Interviewer: The target is a DUF4019 domain-containing protein from Aeromonas: MKKGLVTFTCLVSFFVAAQENDALSVARAWLETVDAGYYNQSYELTDNAFKSELSVSQWHDALDKFRHPLGMVVLRSEIALEKSECLPGRPDGKYMIIQFITKFEYAGSASETITLSKDSGDWLPVGYFIK

The starting binder is a nanobody: EVQLVESGGGLVQPGGSLRLSCAASGFTLKDYYMHWVRQAPGKGLEWIGRISLLGTTIYAPSLKSLVTISRDNSKNTLYLQMNSLRAEDTATYYCVRTFPGFTYDEGAHWGQGTTVTVSS

Structure prediction before any mutation:
């Protein structure tokens, strides 16, 4: 299985624990809105760059399709927290990529990845993926 | 069943133009990030660009002036327009669907590819 969509060199670096704590707190609070089914609220909390790429109704429909059927969270465990200054297809900046292994009511265990950007001055969500 | 079928490849002379198509079925194309990616013979994957759910596009910097990504939502079809083609553009071209809001993931769906050969 290959994940090499990008030929440019991106380096993921671990820096300053205080920034990691801020980003992790934001990710966990944001996930609470997703877990509760408050999908419009989860969209409102995202970065403005994200909002320019999809509408609230498109975001709601995506979560209805991919998150809602999984049911309640039984257990969520952080497994990775990585800082990066670049992501494929995005401007250089400050990003935090946080990964959890999460057991869901109807799907067993899955990987959740939350990407946050600090372009606005605060850590704000710009991506969410469940595998 | 999700399917992505690329077409429009073939032999083209240097300096020419070509439009590739990617017909999508089993999902609504505008609800996902759609990408074009290519692989030259013996080389790794090279990302060309993407179109977002609202139609905003981002391209690899080296290709930005040479390519245009568009879509026709009524036909559920993604397009790649390529201009001023060079021998180095010889590659297999893939369309790729990814989950909204991500720039990379393991859950991508790939088409079978269409081959473009640029030679005199």
């Amino acid at each position: 299985m290959k994940k090499g969509l990008v030929t440019f060199t991106c380096l993921v670096s671990f820096f300053v624990a205080a920034q990691e704590n801020d980003a992790l707190s934001v990710a966990r609070a944001w996930l609470e809105t997703v877990d509760a089914g408050y999908y419009n609220q989860s969209y409102e909390l995202t970065d403005n760059a994200f909002k320019s790429e999809l509408s609230v109704s498109q975001w709601h429909d995506a979560l209805d399709k991919f998150r809602h059927p999984l049911g309640m969270v039984v257990l969520r465990s952080e497994i990775a927290l990585e800082k990066s200054e670049c992501l494929p297809g995005r401007p250089d900046g400050k990003y935090m990529i946080i990964q959890f292994i999460t057991k869901f009511e109807y799907a067993g265990s899955a990987s959740e990845t939350i990407t946050l950007s600090k372009d606005s001055g605060d850590w704000l969500p710009v991506g969410y993926f469940i595998k | 069943e999700v399917q992505l079928v690329e077409s429009g490849g073939g032999l083209v002379q240097p300096g020419g133009s070509l439009r590739l198509s990617c017909a999508a079925s089993g999902f609504t194309l505008k609800d996902y990030y759609m990408h074009w990616v290519r692989q030259a013979p013996g080389k790794g994957l090279e990302w060309i660009g993407r179109i977002s759910l609202l139609g905003t596009t981002i391209y690899a910097p080296s290709l930005k002036s040479l390519v245009t990504i568009s879509r026709d939502n009524s036909k559920n079809t993604l397009y790649l327009q390529m201009n001023s083609l060079r021998a180095e553009d010889t590659a297999t071209y893939y369309c790729v669907r990814t989950f909204p809001g991500f720039t990379y993931d393991e859950g991508a769906h790939w088409g079978q590819g269409t081959t473009v050969t640029v030679s005199s």

Where do they meet?

Designer: Every structure and binding effect here is computed, not measured. Numbering runs sequentially along each chain, without an antibody scheme. The nanobody's CDR1 and CDR2 loops gather around target E53, a helix residue that forms a salt bridge with binder R50 and hydrogen-bonds to binder Y33. CDR3 reaches target F66, strand residues Y128 and F129, and the loop from L87 to R90.

Interviewer: What does L54H/P100A/F102M do?

Designer: Binder L54, in CDR2, shares a backbone hydrogen bond with target E53 and touches target L54 and S55. In CDR3, P100 grazes target L54, W59, A62 and Y128, while F102 rests on target Y128 and F129. The combination is predicted to be harmful. No reliable pose emerges, so contacts cannot explain why, and the start remains the working design.

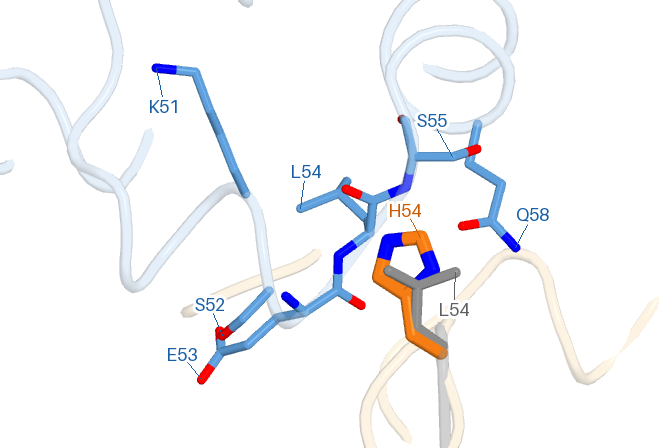
L54H laid onto the earlier pose near target E53, L54 and S55, with the old side chain gray, the new one orange and target residues blue. These views use one predicted model apiece and draw its polar contacts as dashes; only those that persist from model to model count as bonds in the text.

Interviewer: And L53Q/F99M/T103D/E106Q?

Designer: Binder L53, in CDR2, touches target L54 and Q58. In CDR3, F99 meets target F66 and F129, T103 meets target R90, and E106 forms salt bridges with target K3 and K131. Together these mutations are predicted to be harmful. The binder cannot be placed confidently, and no single mutation can be blamed.

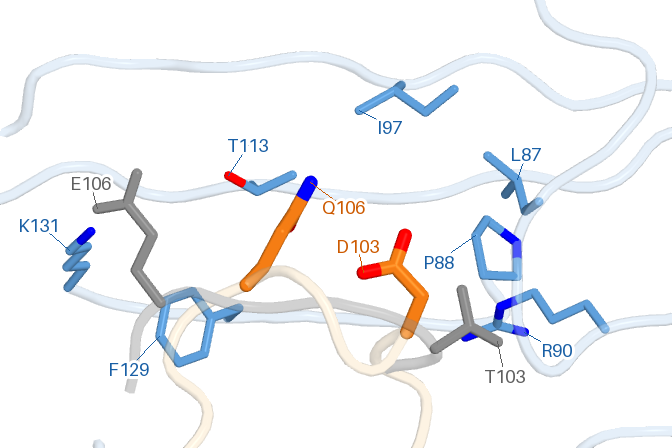
T103D/E106Q with target P88, R90, F129 and K131.

Interviewer: What about I58Y alone?

Designer: Binder I58, in CDR2, lies against target G89. Tyrosine is predicted to be helpful and enters the working design. The pose shifts, and Y58 both touches and hydrogen-bonds to target E53. Its ring and hydroxyl plausibly suit that glutamate, to which isoleucine's side chain can offer no hydrogen bond.

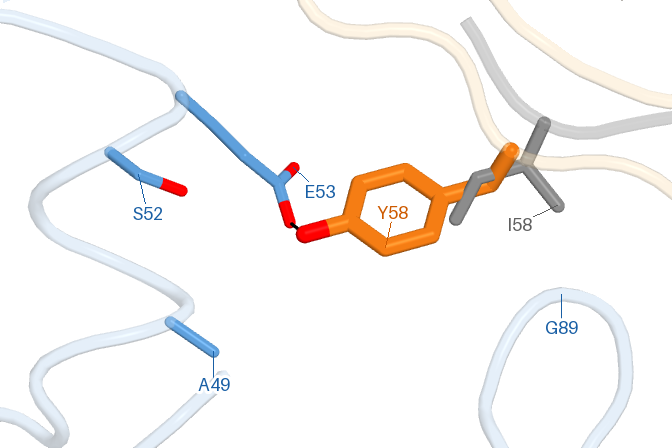
I58Y with target A49, S52, E53 and G89.

Interviewer: How does R50N/L54Y/T56Q/G107L fare?

Designer: Binder R50 and L54 both hold target E53, T56 hydrogen-bonds to the backbone of target S52, and G107 brushes target F129. This variant is predicted to be very harmful and has no dependable pose. Removing the R50 salt bridge may contribute, but three other mutations accompany it.

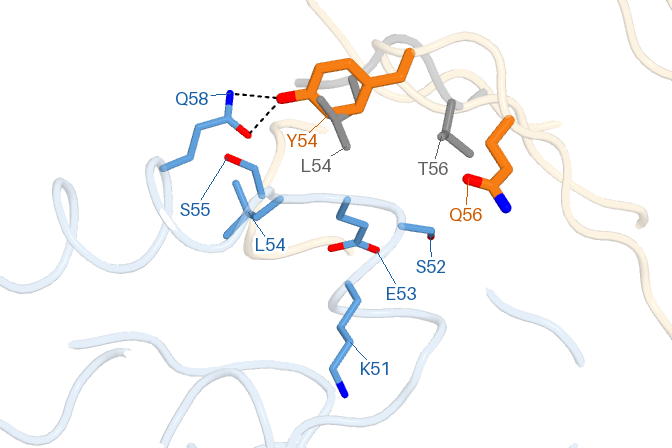
L54Y/T56Q with target S52, E53, L54 and S55.

Interviewer: What happens with Y104P?

Designer: Binder Y104, in CDR3, leans on target P88. The swap is predicted to be harmless, without enough benefit to be kept. Proline makes no lasting contact, and the shifted pose loses some CDR3 packing while binder S52 gains a hydrogen bond to the backbone of target E53. The tyrosine seems dispensable.

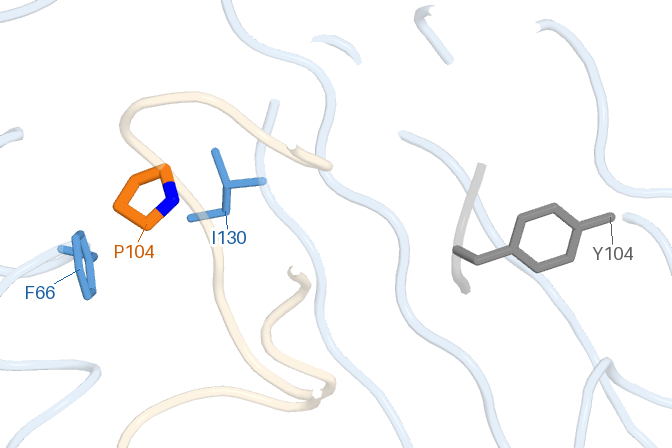
Y104P near target F66 and I130, with the old binder laid onto the new pose.

Interviewer: And Y33F/F99N/G107N?

Designer: Binder Y33 hydrogen-bonds to target E53, F99 touches target F66, and G107 skims target F129. These are predicted to be harmless, and the working design stays unchanged. In a shifted pose, F33 keeps the packing without the hydrogen bond, N99 still meets target F66, and N107 has no steady partner. The Y33 hydroxyl appears nonessential in this combination.

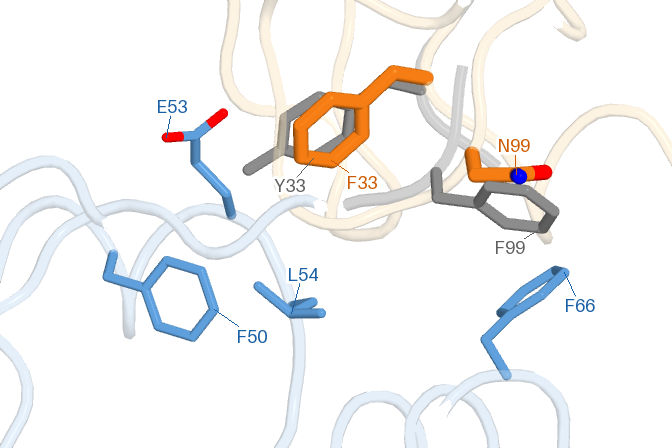
Y33F/F99N with target F50, E53, L54 and F66.

Interviewer: What comes of S52G/Y104W?

Designer: Binder S52 hydrogen-bonds to target E53, and Y104 contacts target P88. The pair is predicted to be harmful, leaving the pose uncertain. Glycine removes a hydroxyl and could loosen CDR2, though the bulky tryptophan could also be responsible.

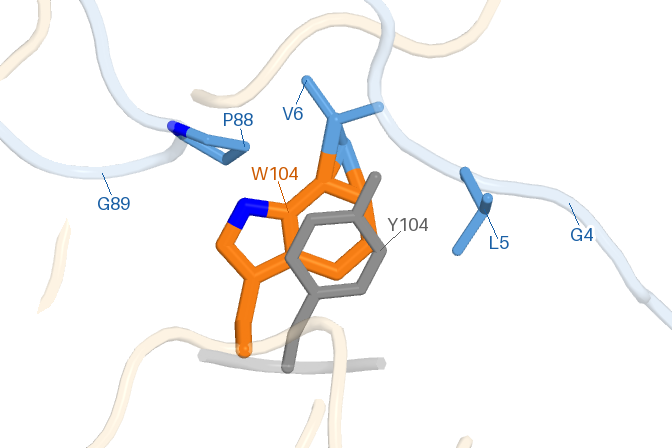
Y104W with target V6, P88 and G89.

Interviewer: How about F99P/F102W/T103Y/G107Y?

Designer: All sit in CDR3. F99 contacts target F66, F102 contacts target Y128 and F129, T103 has no steady partner, and G107 grazes target F129. Predicted to be helpful, all four are carried forward. The pose moves: P99 still meets target F66, W102 spans target F66, Y128 and I130, and the new tyrosines make little or no contact. Tryptophan may cover this hydrophobic surface better, but its contribution is not isolated.

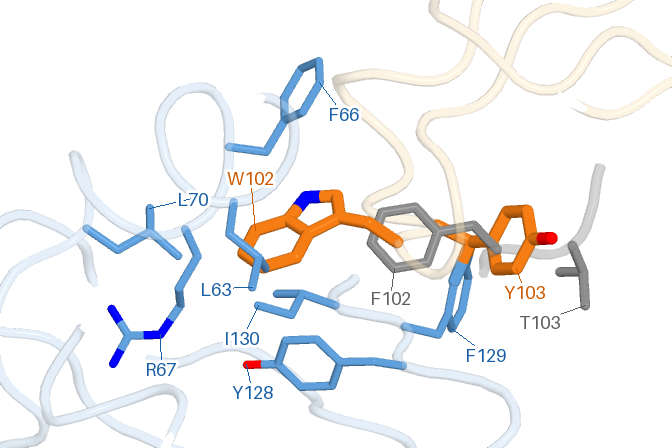
F102W/T103Y near target F66, Y128, F129 and I130, with the old binder laid onto the new pose.

Interviewer: What does Y58M do?

Designer: Binder Y58 now rests against target E53 and G89. Methionine is predicted to be harmful. It contacts target R90 and P91 instead, while binder S52 and T56 lose hydrogen bonds. This suggests that tyrosine helps organize CDR2 around target E53.

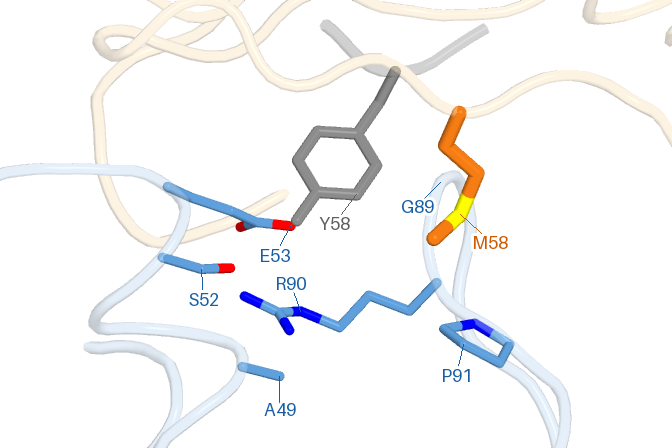
Y58M with target E53, G89, R90 and P91.

Interviewer: And T56K/Y104P?

Designer: Binder T56 bonds to the backbone of target S52, and Y104 now touches target I130 and K131. The two are predicted to be helpful and join the working design. K56 hydrogen-bonds to target S52, P104 has no stable contact, and the pose shifts, bringing binder W102 to target T113 and binder Y103 to target P88. Y104P made little difference earlier, but in a different CDR3, so lysine cannot take sole credit.

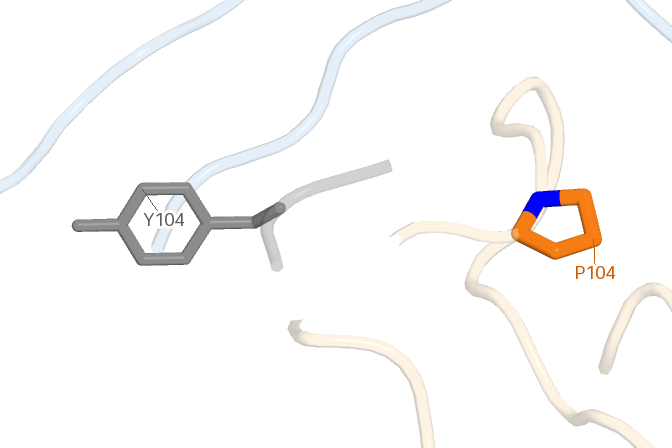
Y104P with the old binder laid onto the new pose and no target residue close enough to draw.

Interviewer: What about R50G/S52G?

Designer: Binder R50 pairs with the charge of target E53 and bonds to the backbone of target G89, while binder S52 hydrogen-bonds to that same glutamate. Losing both side chains is predicted to be very harmful. No credible pose remains, probably because glycines strip away polar partners of target E53 and make CDR2 more flexible.

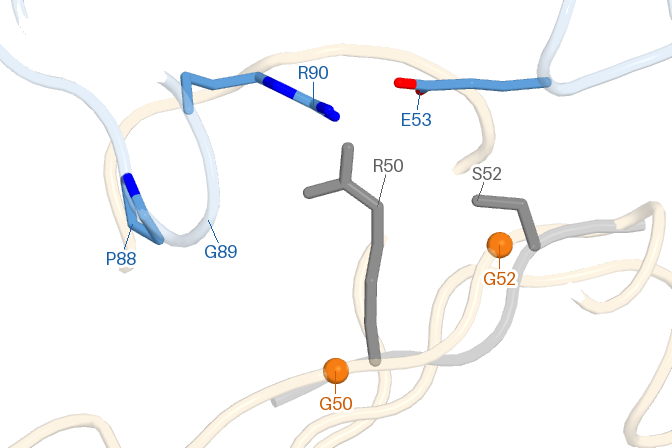
R50G/S52G with target E53, P88, G89 and R90.

Interviewer: How does P100A do by itself?

Designer: Binder P100 sits against target L54 and A62. The mutation is predicted to be harmful. Alanine only brushes target Y128 and F129, and binder W102 loses target T113 and F129, although CDR2 gains some contacts. Alanine may be too small for this hydrophobic patch.

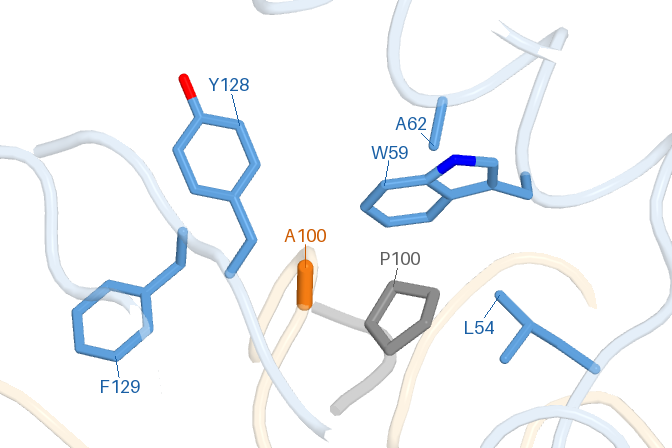
P100A with target L54, W59, A62, Y128 and F129.

Interviewer: And D105L?

Designer: Binder D105, in CDR3, forms a salt bridge with target K131. Leucine is predicted to be very helpful and is kept. It settles against target F8 and P88 in a shifted pose, where the backbone of binder L53 gains a hydrogen bond to target Q58. Nonpolar packing, with the accompanying rearrangement, apparently outweighs the charge pair.

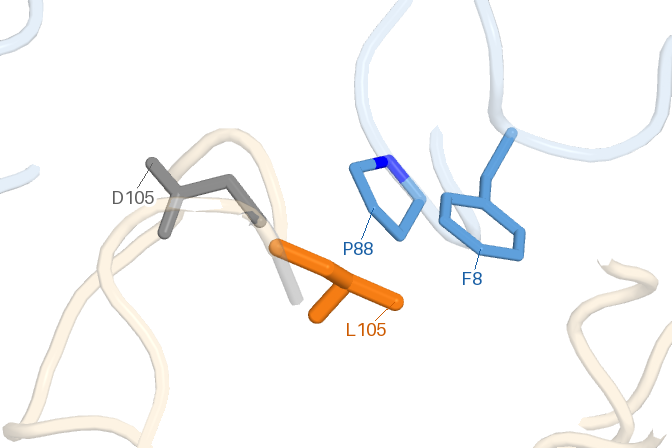
D105L near target F8 and P88, with the old binder laid onto the new pose.

Interviewer: What happens with Y33R/Y58H/G101L/Y103L?

Designer: Binder Y33 and Y58 both contact target E53. G101 lightly touches target F50, V126 and G127, while Y103 lies on target G127 and F129 and bonds to the backbone of target Y128. This set is predicted to be very harmful. Without a trustworthy pose, lost tyrosine contacts and crowding at binder position 101 are only possible explanations.

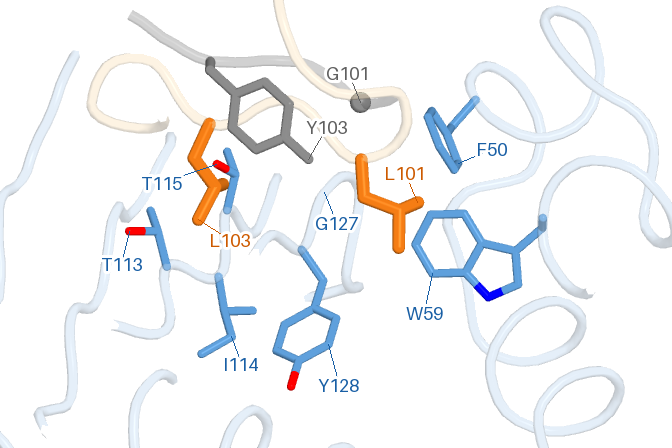
G101L/Y103L laid onto the earlier pose near target F50, T113, G127 and Y128.

Interviewer: What does E106M do?

Designer: Binder E106 now sits near target E82, another negative charge. Methionine here is predicted to be very harmful. It finds no steady partner, and among several changes elsewhere, binder L54 loses its backbone hydrogen bond with target E53. Relieving repulsion would ordinarily help, so the local contacts do not explain this result.

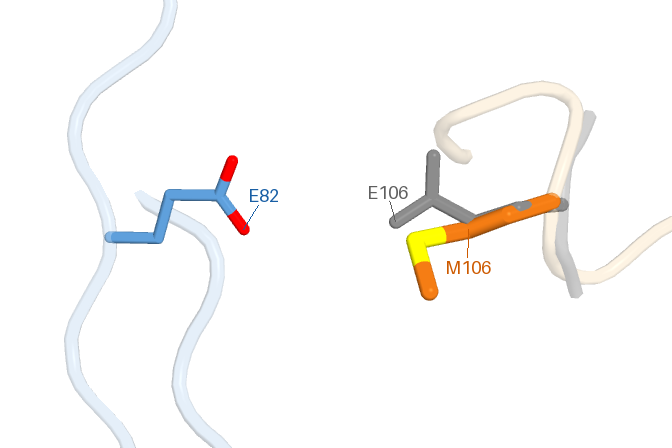
E106M with target E82.

Interviewer: How about P100M/E106S/A108G?

Designer: Binder P100 now only skims target L54, W59, G127 and Y128, E106 remains near target E82, and A108 has no lasting contact. The trio is predicted to be helpful and is carried forward. M100 nestles against target L54, W59, A62 and F66 and shares a backbone hydrogen bond with target Y128. Binder W102 and Y103 gain contacts too, while S106 and G108 have no steady ones. Methionine's hydrophobic reach and its backbone NH, which proline lacks, offer a plausible reason, though the three mutations are not separated.

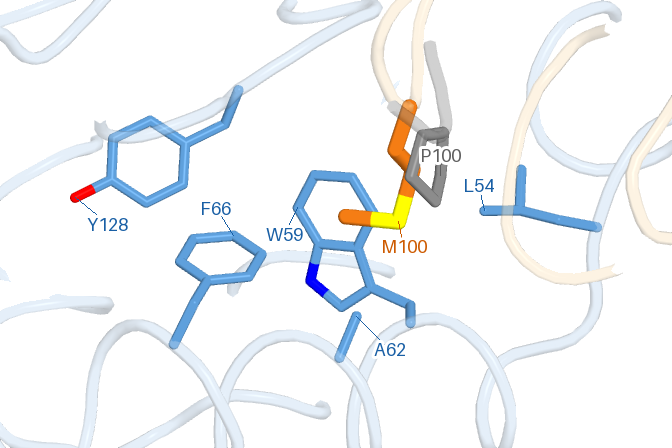
P100M with target L54, W59, A62, F66 and Y128.

Interviewer: And Y103R?

Designer: Binder Y103 hydrogen-bonds to the target backbone at T113, G127 and Y128, and lies against target T115, G127 and F129. Arginine is predicted to be very harmful. It retains only the contact with target F129, and binder Y107 loses its hydrogen bond to target E82. A flexible, charged side chain probably cannot reproduce tyrosine's fit against these strands.

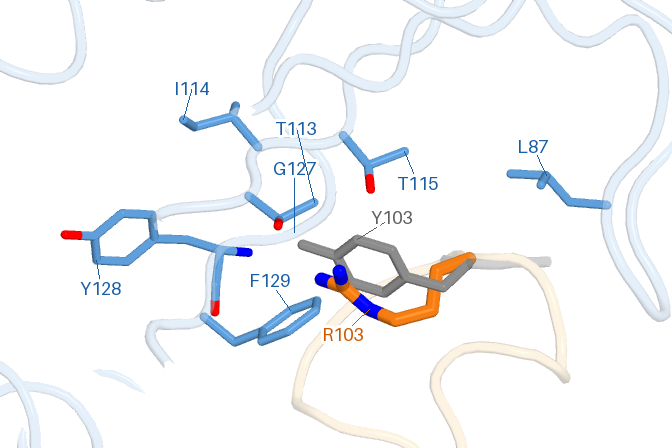
Y103R with target T113, T115, G127, Y128 and F129.

Interviewer: Which design comes out best overall?

Designer: The working design carrying T56K/I58Y/F99P/P100M/F102W/T103Y/Y104P/D105L/E106S/G107Y/A108G. It is predicted to be far better than the start, with a confidently modelled interface. Its sequence is: EVQLVESGGGLVQPGGSLRLSCAASGFTLKDYYMHWVRQAPGKGLEWIGRISLLGKTYYAPSLKSLVTISRDNSKNTLYLQMNSLRAEDTATYYCVRTPMGWYPLSYGHWGQGTTVTVSS

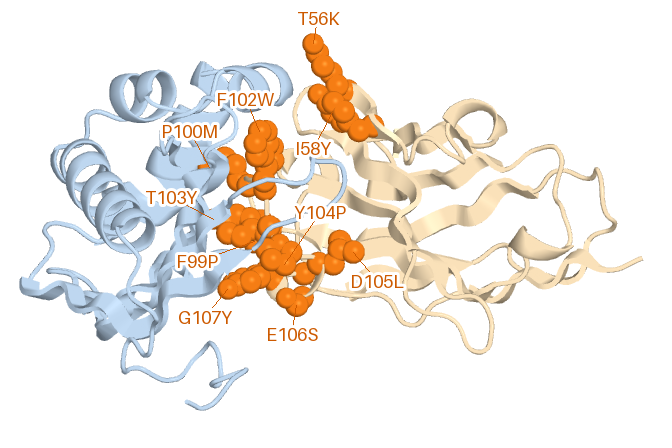
The whole final complex, with the target pale blue, the binder pale orange and side chains that differ from the start as orange spheres.

Interviewer: So what does this target want from a binder?

Designer: The predictions favor two anchors. One surrounds target E53, using binder R50 for charge pairing, binder S52 for hydrogen bonding, aromatic rings at binder positions 33 and 58, and the backbone of binder L53 and L54.

The other is a largely hydrophobic CDR3. A long nonpolar side chain at 100 reaches target W59 and F66, tryptophan at 102 meets target F50, Y95 and V126, tyrosine at 103 bonds to the target's strand backbone, and leucine at 105 covers target P88. Single mutations support binder Y58, Y103 and L105 most directly, whereas M100 and W102 arrive only in combinations.

The predictions argue against glycines at binder positions 50 and 52 together, methionine at 58 or 106, alanine at 100 and arginine at 103. They favor leucine over aspartate at 105, even at the cost of a salt bridge.